# Reading an Arginine-Rich Helix: A Nanobody Against a Peptidase M48 Domain

How does a small protein hold on to a surface that is both strongly charged and greasy? The target is the Peptidase M48 domain-containing protein from Reyranella, possibly one domain of it; M48 proteins are typically zinc-dependent proteases. The site joins arginine-studded helices to a strand edge with aromatic residues. A binder must supply negative charge for the arginines and apolar surface for the rest, each in its proper place.

The structures and the binding outcomes below are all computed; nothing here has been measured.

Target sequence: MILGSVTPKRHLRSLQDLRHRTRIERIVGRFAARFPAIWFDILWTSPTCNAQAFVLDGRQRVRLYGGLARHRRLSIAGIAWVMAHEAGHHLGGPPLHPHYFWLSSEERADEWAATRGLQAVFGRSLGRRYATVGRREAMKVADL

Starting nanobody: EVQLVESGGGLVQAGGSLRLSCVASGIIIDNSVMAWYRQPPGNERDWVATIDPIETDYADSVKGRFTVSRDNAKNTLYLQMNSLEPEDTATYYCWDFKHRIWGQGTLVTVSS

The two are predicted to dock like this:
Amino acid sequence: MILGSVTPKRHLRSLQDLRHRTRIERIVGRFAARFPAIWFDILWTSPTCNAQAFVLDGRQRVRLYGGLARHRRLSIAGIAWVMAHEAGHHLGGPPLHPHYFWLSSEERADEWAATRGLQAVFGRSLGRRYATVGRREAMKVADL
Amino acid sequence: EVQLVESGGGLVQAGGSLRLSCVASGIIIDNSVMAWYRQPPGNERDWVATIDPIETDYADSVKGRFTVSRDNAKNTLYLQMNSLEPEDTATYYCWDFKHRIWGQGTLVTVSS
Repeated sequence: MILGSVTPKRHLRSLQDLRHRTRIERIVGRFAARFPAIWFDILWTSPTCNAQAFVLDGRQRVRLYGGLARHRRLSIAGIAWVMAHEAGHHLGGPPLHPHYFWLSSEERADEWAATRGLQAVFGRSLGRRYATVGRREAMKVADL
Repeated sequence: EVQLVESGGGLVQAGGSLRLSCVASGIIIDNSVMAWYRQPPGNERDWVATIDPIETDYADSVKGRFTVSRDNAKNTLYLQMNSLEPEDTATYYCWDFKHRIWGQGTLVTVSS
């Protein structure tokens, strides 16, 4: 889970970067295909630097905000990691989050993303690489 | 008005082939992430294959036997199924990520 305000304009890709938008939609779509119980969406135009796992109308949801999706410091590996981490909050099981009891803890979401989620979507080799490189990218963006 | 319609299912003997079609109307499927699923009788819906603009991916149980393809001019997704086995018996569904819609399904029955 990455919490932040808005991504500074100097770190944001253009709203008109349609090639990048297609890449993001491709990655998110692959997670949605493998985990159809979860509703994945993208708020492309939002400058918010975040992604969220939550439940709305009885459905598990993962939302990627535009400030993260368009962040110049995140490659496809970083986006893949974030998507897997957020899915891990729904699918990881115990130990649970101390405040959001229907979600896995942050540590469990990370573990599930690295050992299950990314490998289910991308295969063992690429999934392990995304877990390493992507997590590193995401942590650096969260420190900004 | 917006829908996906599967067709091409039927009864086929083991070792045979079928080609399923998924025709989209009211939407354009070009560059969309799409997938095929199947639901065997009395079982949960299983993922079969995903196609995106760059590549395809398949469940281990169908690799080498099934091929997904897309004809953008006809706005149609295909599933070519070769070397069919009785375990492939299921209702087959197509799905589109961009528009969040499912088809109604087409039944494939593989007899031994």

Numbering is sequential along each chain, not a standard antibody scheme.

On the target, R26, R30 and R34 lie on helices alongside the small residues G29, A32 and A33, while W39, F40 and I42 lie on strands. On the starting binder, D52, E55 and D57 in CDR2 form salt bridges with the arginines. V33 in CDR1 and W95 and F97 in CDR3 cover the small helix residues, and R100 reaches W39. Each round changes the current lead, the best design so far. Pause at each heading and guess.

## Round 1: F97->Y with R100->N

Re: F97->Y with R100->N on this binder, it is predicted to bind the target far more loosely. The lead stays. In CDR3, F97 packs against target V28, G29 and A32, while R100 lies on W39 and its side chain hydrogen-bonds to the backbone of F40. The variant's model is too uncertain to show new contacts. Tyrosine's extra hydroxyl may suit this apolar patch poorly, but the pair cannot be separated.

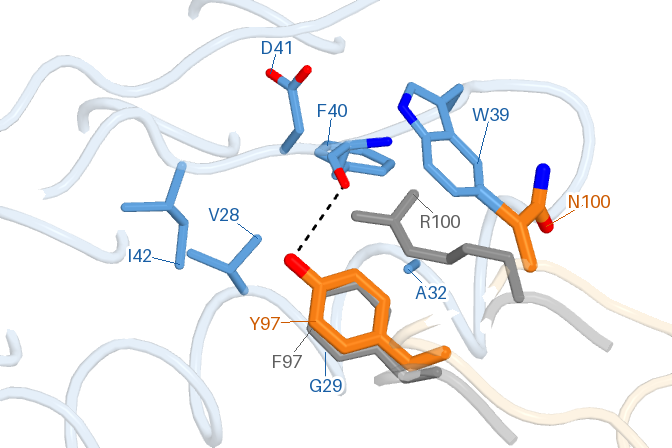
Close-up of F97->Y and R100->N, with old side chains gray, new ones orange and target residues blue, including V28, G29, A32, W39 and F40. In every panel, a dashed line is a polar contact in that particular model; only those that persist from model to model count as bonds in the text.

## Round 2: D52->N with I54->W

Relative to the current lead, D52->N with I54->W greatly weakens the predicted association, so the lead is kept. Both residues are in CDR2 over target R26: D52 through contact and a salt bridge, I54 through apolar packing. No reliable new arrangement emerges. Asparagine has no charge to offer R26, a likely cost, though tryptophan's bulk may matter too.

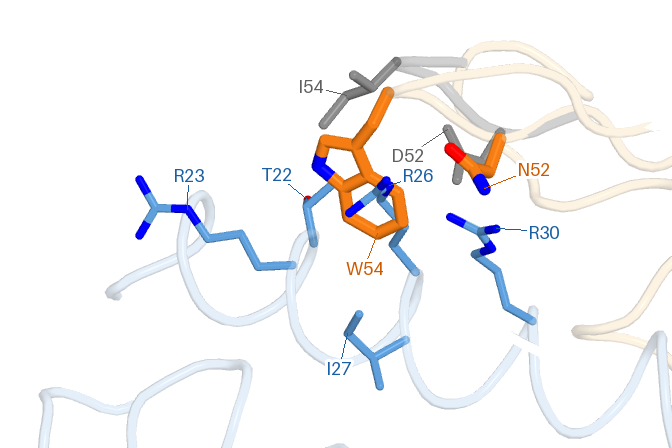
Close-up of D52->N and I54->W laid onto the earlier design's pose, with target residues including R26 and R30.

## Round 3: V33->L

Swapped into the current lead, the V33->L change severely impairs predicted binding and is set aside. V33, in CDR1, packs on target R26 and G29. Leucine is just as apolar but larger, and its model gives no dependable contacts. Since this mutation stands alone, the loss belongs to it; a tight fit beside glycine is a plausible reason.

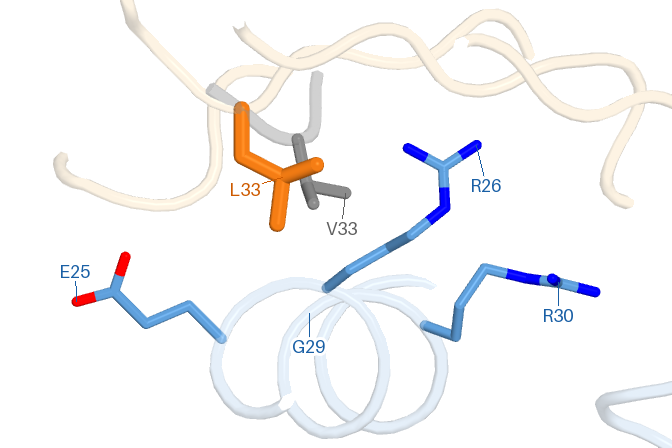
Close-up of V33->L, with target residues E25, R26, G29 and R30.

## Round 4: D52->F with F97->I

The binder with D52->F and F97->I falls far behind the current lead in predicted binding, and the lead stands. D52 gives up its negative charge opposite target R26; F97 gives up its aromatic ring over V28, G29 and A32. The new contacts cannot be read with confidence. Either loss could contribute, and nothing here divides the blame.

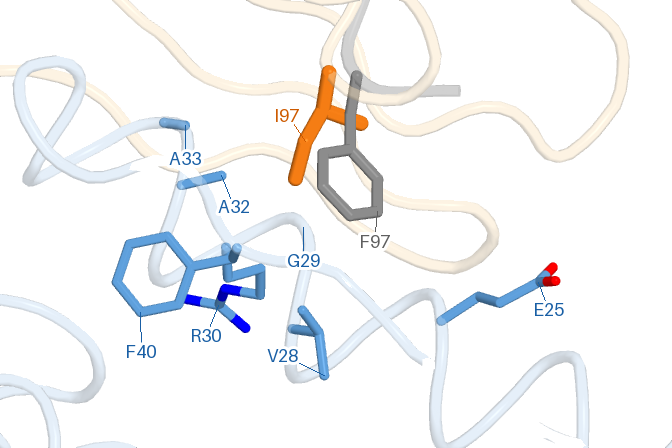
Close-up of F97->I laid onto the earlier design's pose, with target residues including V28, G29, A32 and F40.

## Round 5: D52->Y with D57->G

Flag on D52->Y with D57->G: a possible affinity loss, and a large one by prediction. The lead is unchanged. These CDR2 aspartates form salt bridges with target R26 and R30 respectively. Replacing both removes two negative charges facing an arginine-rich surface, which probably hurts, although the variant's own interface remains unresolved.

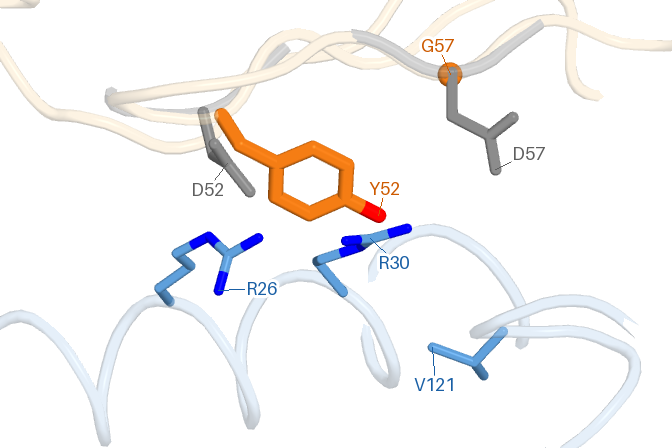
Close-up of D52->Y and D57->G laid onto the earlier design's pose, with target residues R26, R30 and V121.

## Round 6: H99->G with R100->K

Re: H99->G with R100->K on this binder, it is predicted to bind the target more tightly, and both mutations go into the lead. H99, in CDR3, has no steady target contact before or after. K100 keeps the packing on W39 but loses R100's hydrogen bond to the F40 backbone, while binder Y37 gains contact with P36. That mixed exchange does not clearly explain the gain, and neither mutation can claim it.

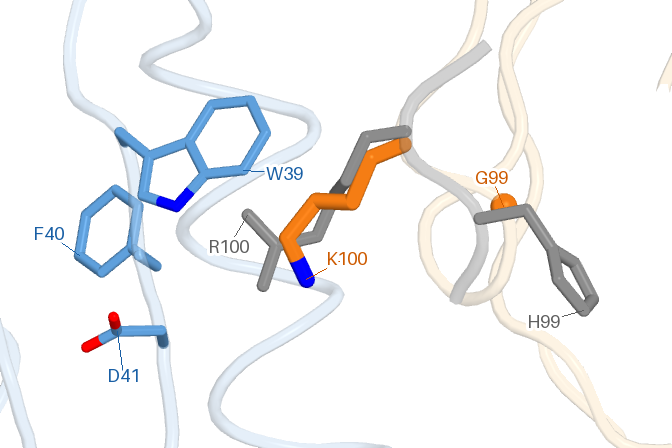
Close-up of H99->G and R100->K, with target residues W39, F40 and D41.

## Round 7: I54->D

Relative to the current lead, I54->D weakens the predicted association, plainly but not drastically. It is not carried forward. In CDR2, isoleucine's packing on target R26 gives way to a salt bridge with the same arginine. The trade looks attractive on paper, yet E55 already pairs with R26, so another acid may add less than the lost apolar contact.

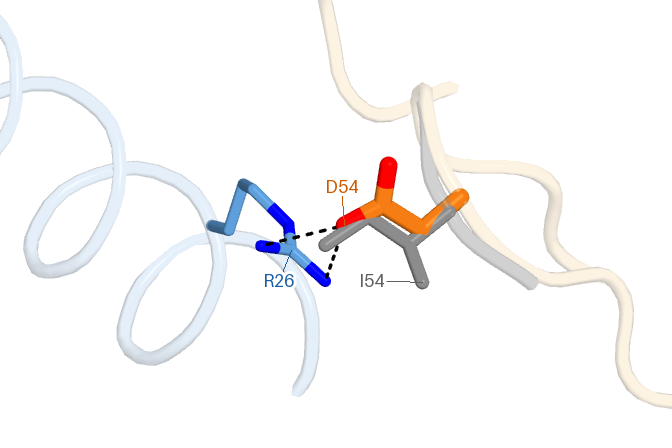
Close-up of I54->D, with target residue R26.

## Round 8: D57->S with K100->N

Swapped into the current lead, the D57->S and K100->N changes greatly impair predicted binding, so neither is kept. S57 replaces the CDR2 salt bridge to target R30 with a hydrogen bond, and N100 loses CDR3's steady contact with W39. F97 gains packing on E25, with no net benefit. A neutral serine probably holds arginine less firmly than aspartate does, but the two losses arrive together.

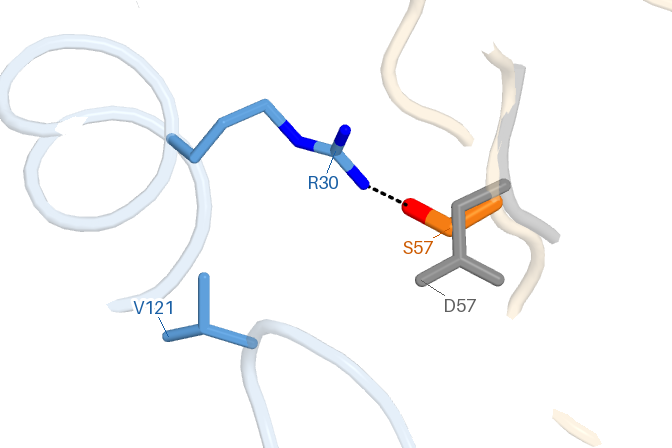
Close-up of D57->S, with target residues R30 and V121.

## Round 9: D52->Q with W95->F

The binder with D52->Q and W95->F is predicted to underperform the current lead by a wide margin; the lead remains. D52 now packs on target R26 and bridges to R30, while W95, in CDR3, covers A32 and A33. Glutamine is neutral and phenylalanine offers a smaller aromatic surface. Both are reasonable suspects, but the model settles on no clear interface.

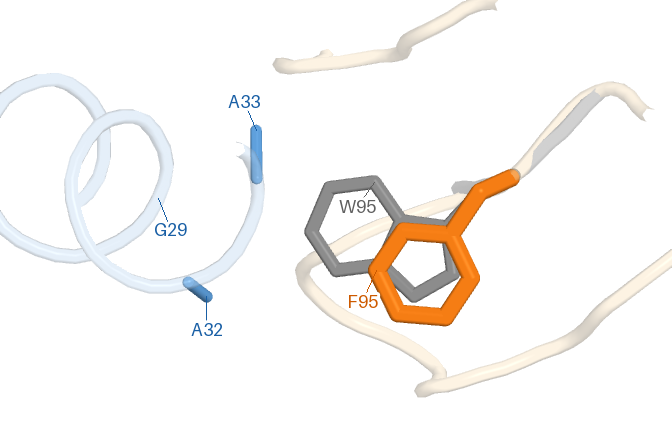
Close-up of W95->F laid onto the earlier design's pose, with target residues G29, A32 and A33.

## Round 10: D52->W with D57->G

Flag on D52->W with D57->G: a possible affinity loss, again predicted to be large. The lead does not change. Both CDR2 acids that pair with target R30 disappear, and tryptophan's large apolar surface does not make up for them. Missing charge is the likeliest common thread, though the resulting contacts are not trustworthy.

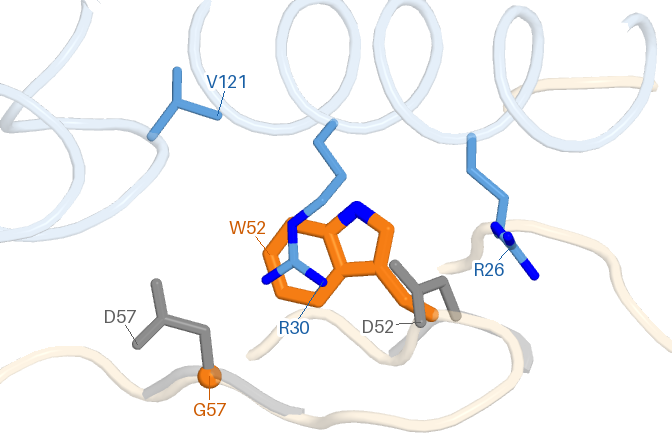
Close-up of D52->W and D57->G laid onto the earlier design's pose, with target residues R26, R30 and V121.

## Round 11: P53->D with W95->N

Re: P53->D with W95->N on this binder, it is predicted to bind the target much more loosely, and the lead holds. P53, in CDR2, packs on target R26; W95 packs on A32 and A33. Asparagine puts a small polar group where a broad aromatic ring lies, a probable mismatch. The role of P53->D stays open, as no firm pose survives.

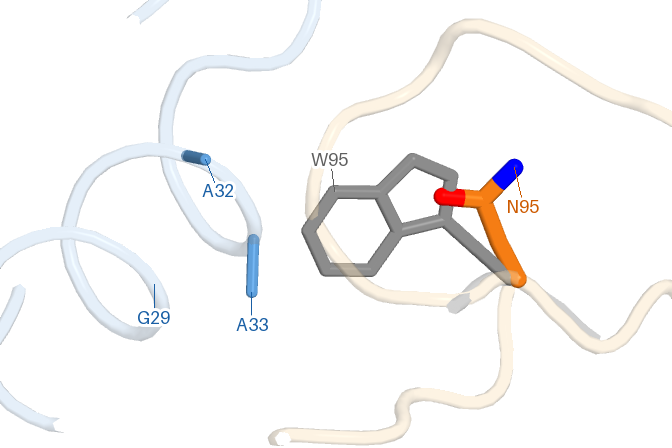
Close-up of W95->N laid onto the earlier design's pose, with target residues G29, A32 and A33.

## Round 12: D52->E with W95->E

Relative to the current lead, D52->E with W95->E greatly weakens the predicted association; neither is adopted. Glutamate at 52 keeps the negative charge for R26 and R30 but is longer. Glutamate at 95 sets a charge against the target's apolar A32 and A33, which is the more obvious problem. Still, without a confident model or a separate test, that remains an inference.

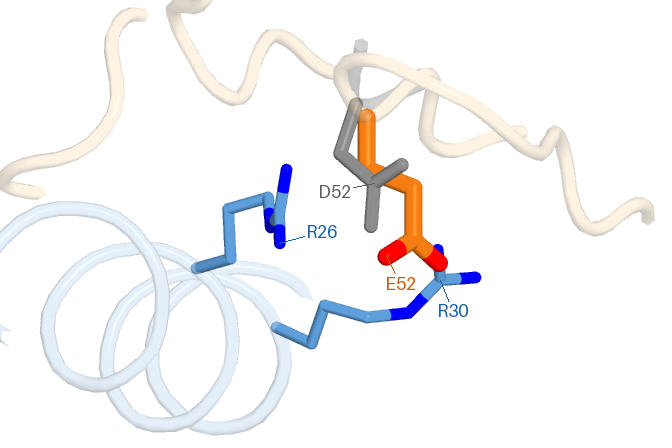
Close-up of D52->E laid onto the earlier design's pose, with target residues R26 and R30.

## Round 13: F97->Y with K100->V

Swapped into the current lead, the F97->Y and K100->V changes strongly impair predicted binding, and the lead stays put. This time the contacts are visible: Y97 keeps G29 and A32 but loses V28, V100 still packs on W39, and V33 loses its contact with R26. Tyrosine's added polarity may be unwelcome here, though valine's share is unknown.

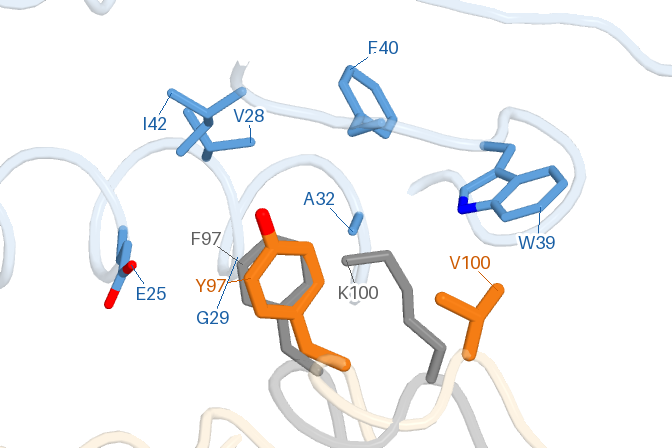
Close-up of F97->Y and K100->V, with target residues including V28, G29, A32 and W39.

## Round 14: D30->G with K100->N

The binder with D30->G and K100->N is predicted to outbind the current lead, and both mutations are carried forward. D30, in CDR1, has no steady target contact, nor does G30. N100 retains the packing on W39, while T50 loses its contact with A33. The contacts offer no clear reason for the gain, and the credit cannot be divided.

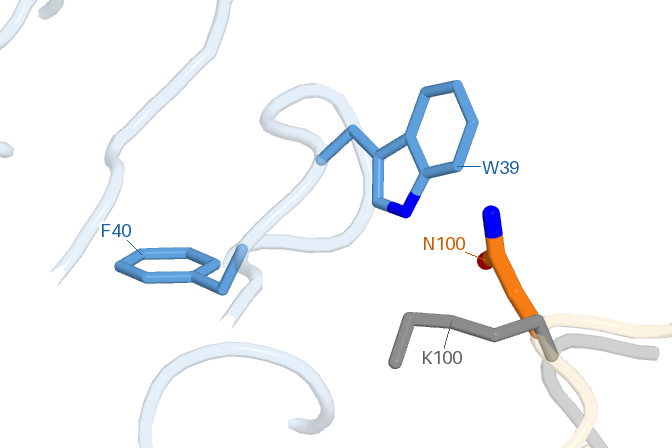
Close-up of K100->N, with target residues W39 and F40.

## Round 15: V33->S with I54->W

Flag on V33->S with I54->W: a possible affinity loss, predicted to be large. The lead is retained. V33 packs on target R26 and G29, and I54 on R26. Serine is smaller and more polar than valine, so it likely gives up apolar contact; tryptophan is much bulkier than isoleucine. The pose is too unsure to tell which matters more.

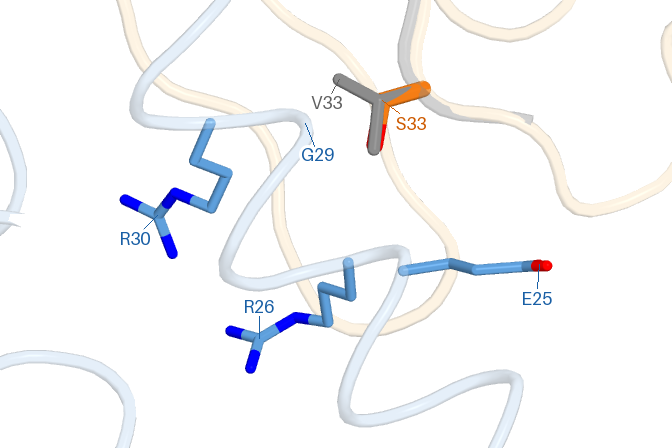
Close-up of V33->S laid onto the earlier design's pose, with target residues E25, R26, G29 and R30.

## Round 16: V33->Y

Re: V33->Y on this binder, it is predicted to bind the target far more loosely, and the mutation is dropped. Tested alone, it replaces a compact CDR1 side chain over R26 and G29 with a large aromatic one. Excess size is the natural suspect, although no dependable pose shows where the tyrosine goes.

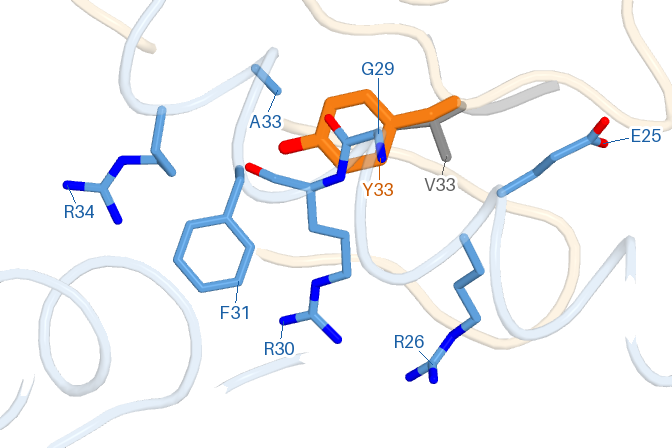
Close-up of V33->Y laid onto the earlier design's pose, with target residues including R26, G29, R30 and A33.

## Round 17: E55->I

Relative to the current lead, E55->I greatly weakens the predicted association, so E55 stays. In CDR2, E55 forms salt bridges with target R26 and R30 and also packs on R30. Isoleucine keeps only the packing. With no other mutation present, the lost charge is the likely reason.

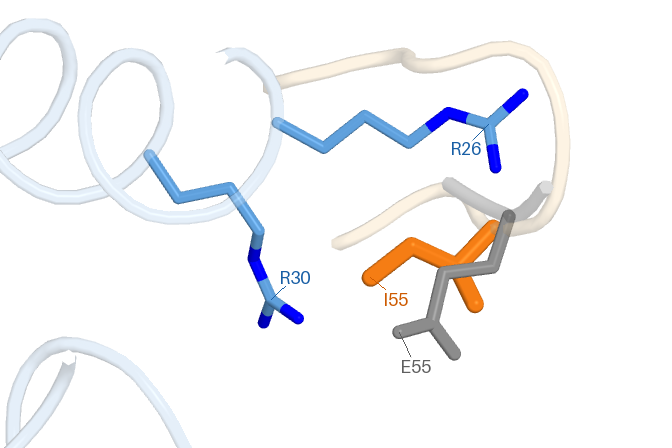
Close-up of E55->I, with target residues R26 and R30.

## Round 18: M34->N

Swapped into the current lead, the M34->N change boosts predicted binding and is kept. Residue 34, in CDR1, has no steady target contact in either form. Elsewhere, binder K98 gains a salt bridge with target E25, which may help. How a change at 34 would bring that about, the contacts do not say.

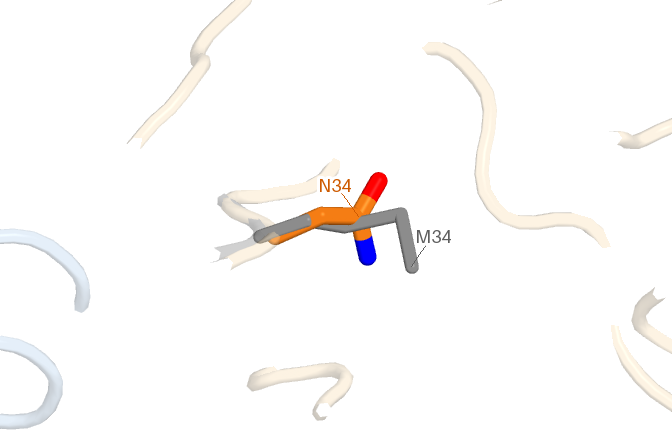
Close-up of M34->N, with no target residue close enough to be drawn.

## The Final Design

The best design overall is the lead after M34->N. It carries D30->G, M34->N, H99->G and R100->N, the last reached by way of lysine, and it is predicted to bind far better than the start.

Final nanobody: EVQLVESGGGLVQAGGSLRLSCVASGIIIGNSVNAWYRQPPGNERDWVATIDPIETDYADSVKGRFTVSRDNAKNTLYLQMNSLEPEDTATYYCWDFKGNIWGQGTLVTVSS

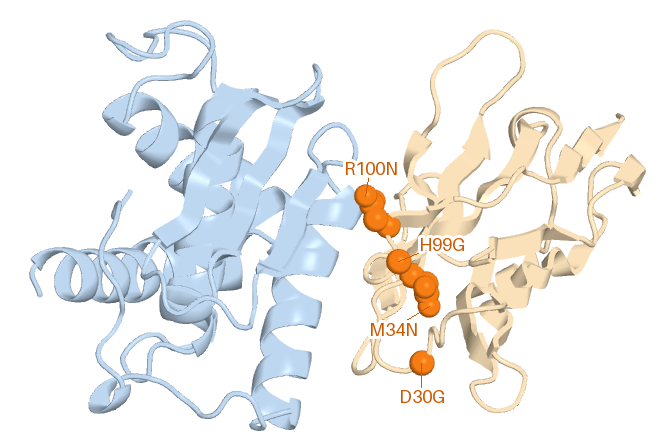
The whole final complex, with the target pale blue, the binder pale orange and the side chains that differ from the start shown as orange spheres.

## What This Target Wants from a Binder

The predictions favor acids in CDR2 facing R26 and R30. E55 has the clearest support, since losing its charge alone is costly. D52 and D57 point the same way, but their replacements always came with another change. Even glutamate at 52 appears only in a losing pair, so aspartate is the safer choice.

Acid is not welcome everywhere. Position 54 favors apolar isoleucine over aspartate, and tryptophan there appears only in losing pairs. Position 33 favors compact, apolar valine: leucine and tyrosine each fail alone, and serine fails in company.

In CDR3, keep W95 over A32 and A33, and F97 over the apolar patch that in the final model extends to F40 and I42. Every substitute tried at either position lost, though always with a partner. Position 100 is more forgiving: lysine and then asparagine appear in improved designs, yet asparagine also appears in losing pairs, so its context matters.

Finally, look beyond direct contacts. Changes at 30, 34 and 99 accompany predicted gains without touching the target, and only M34->N earns that credit alone. Protect the charged and apolar anchors first, then explore the positions around them.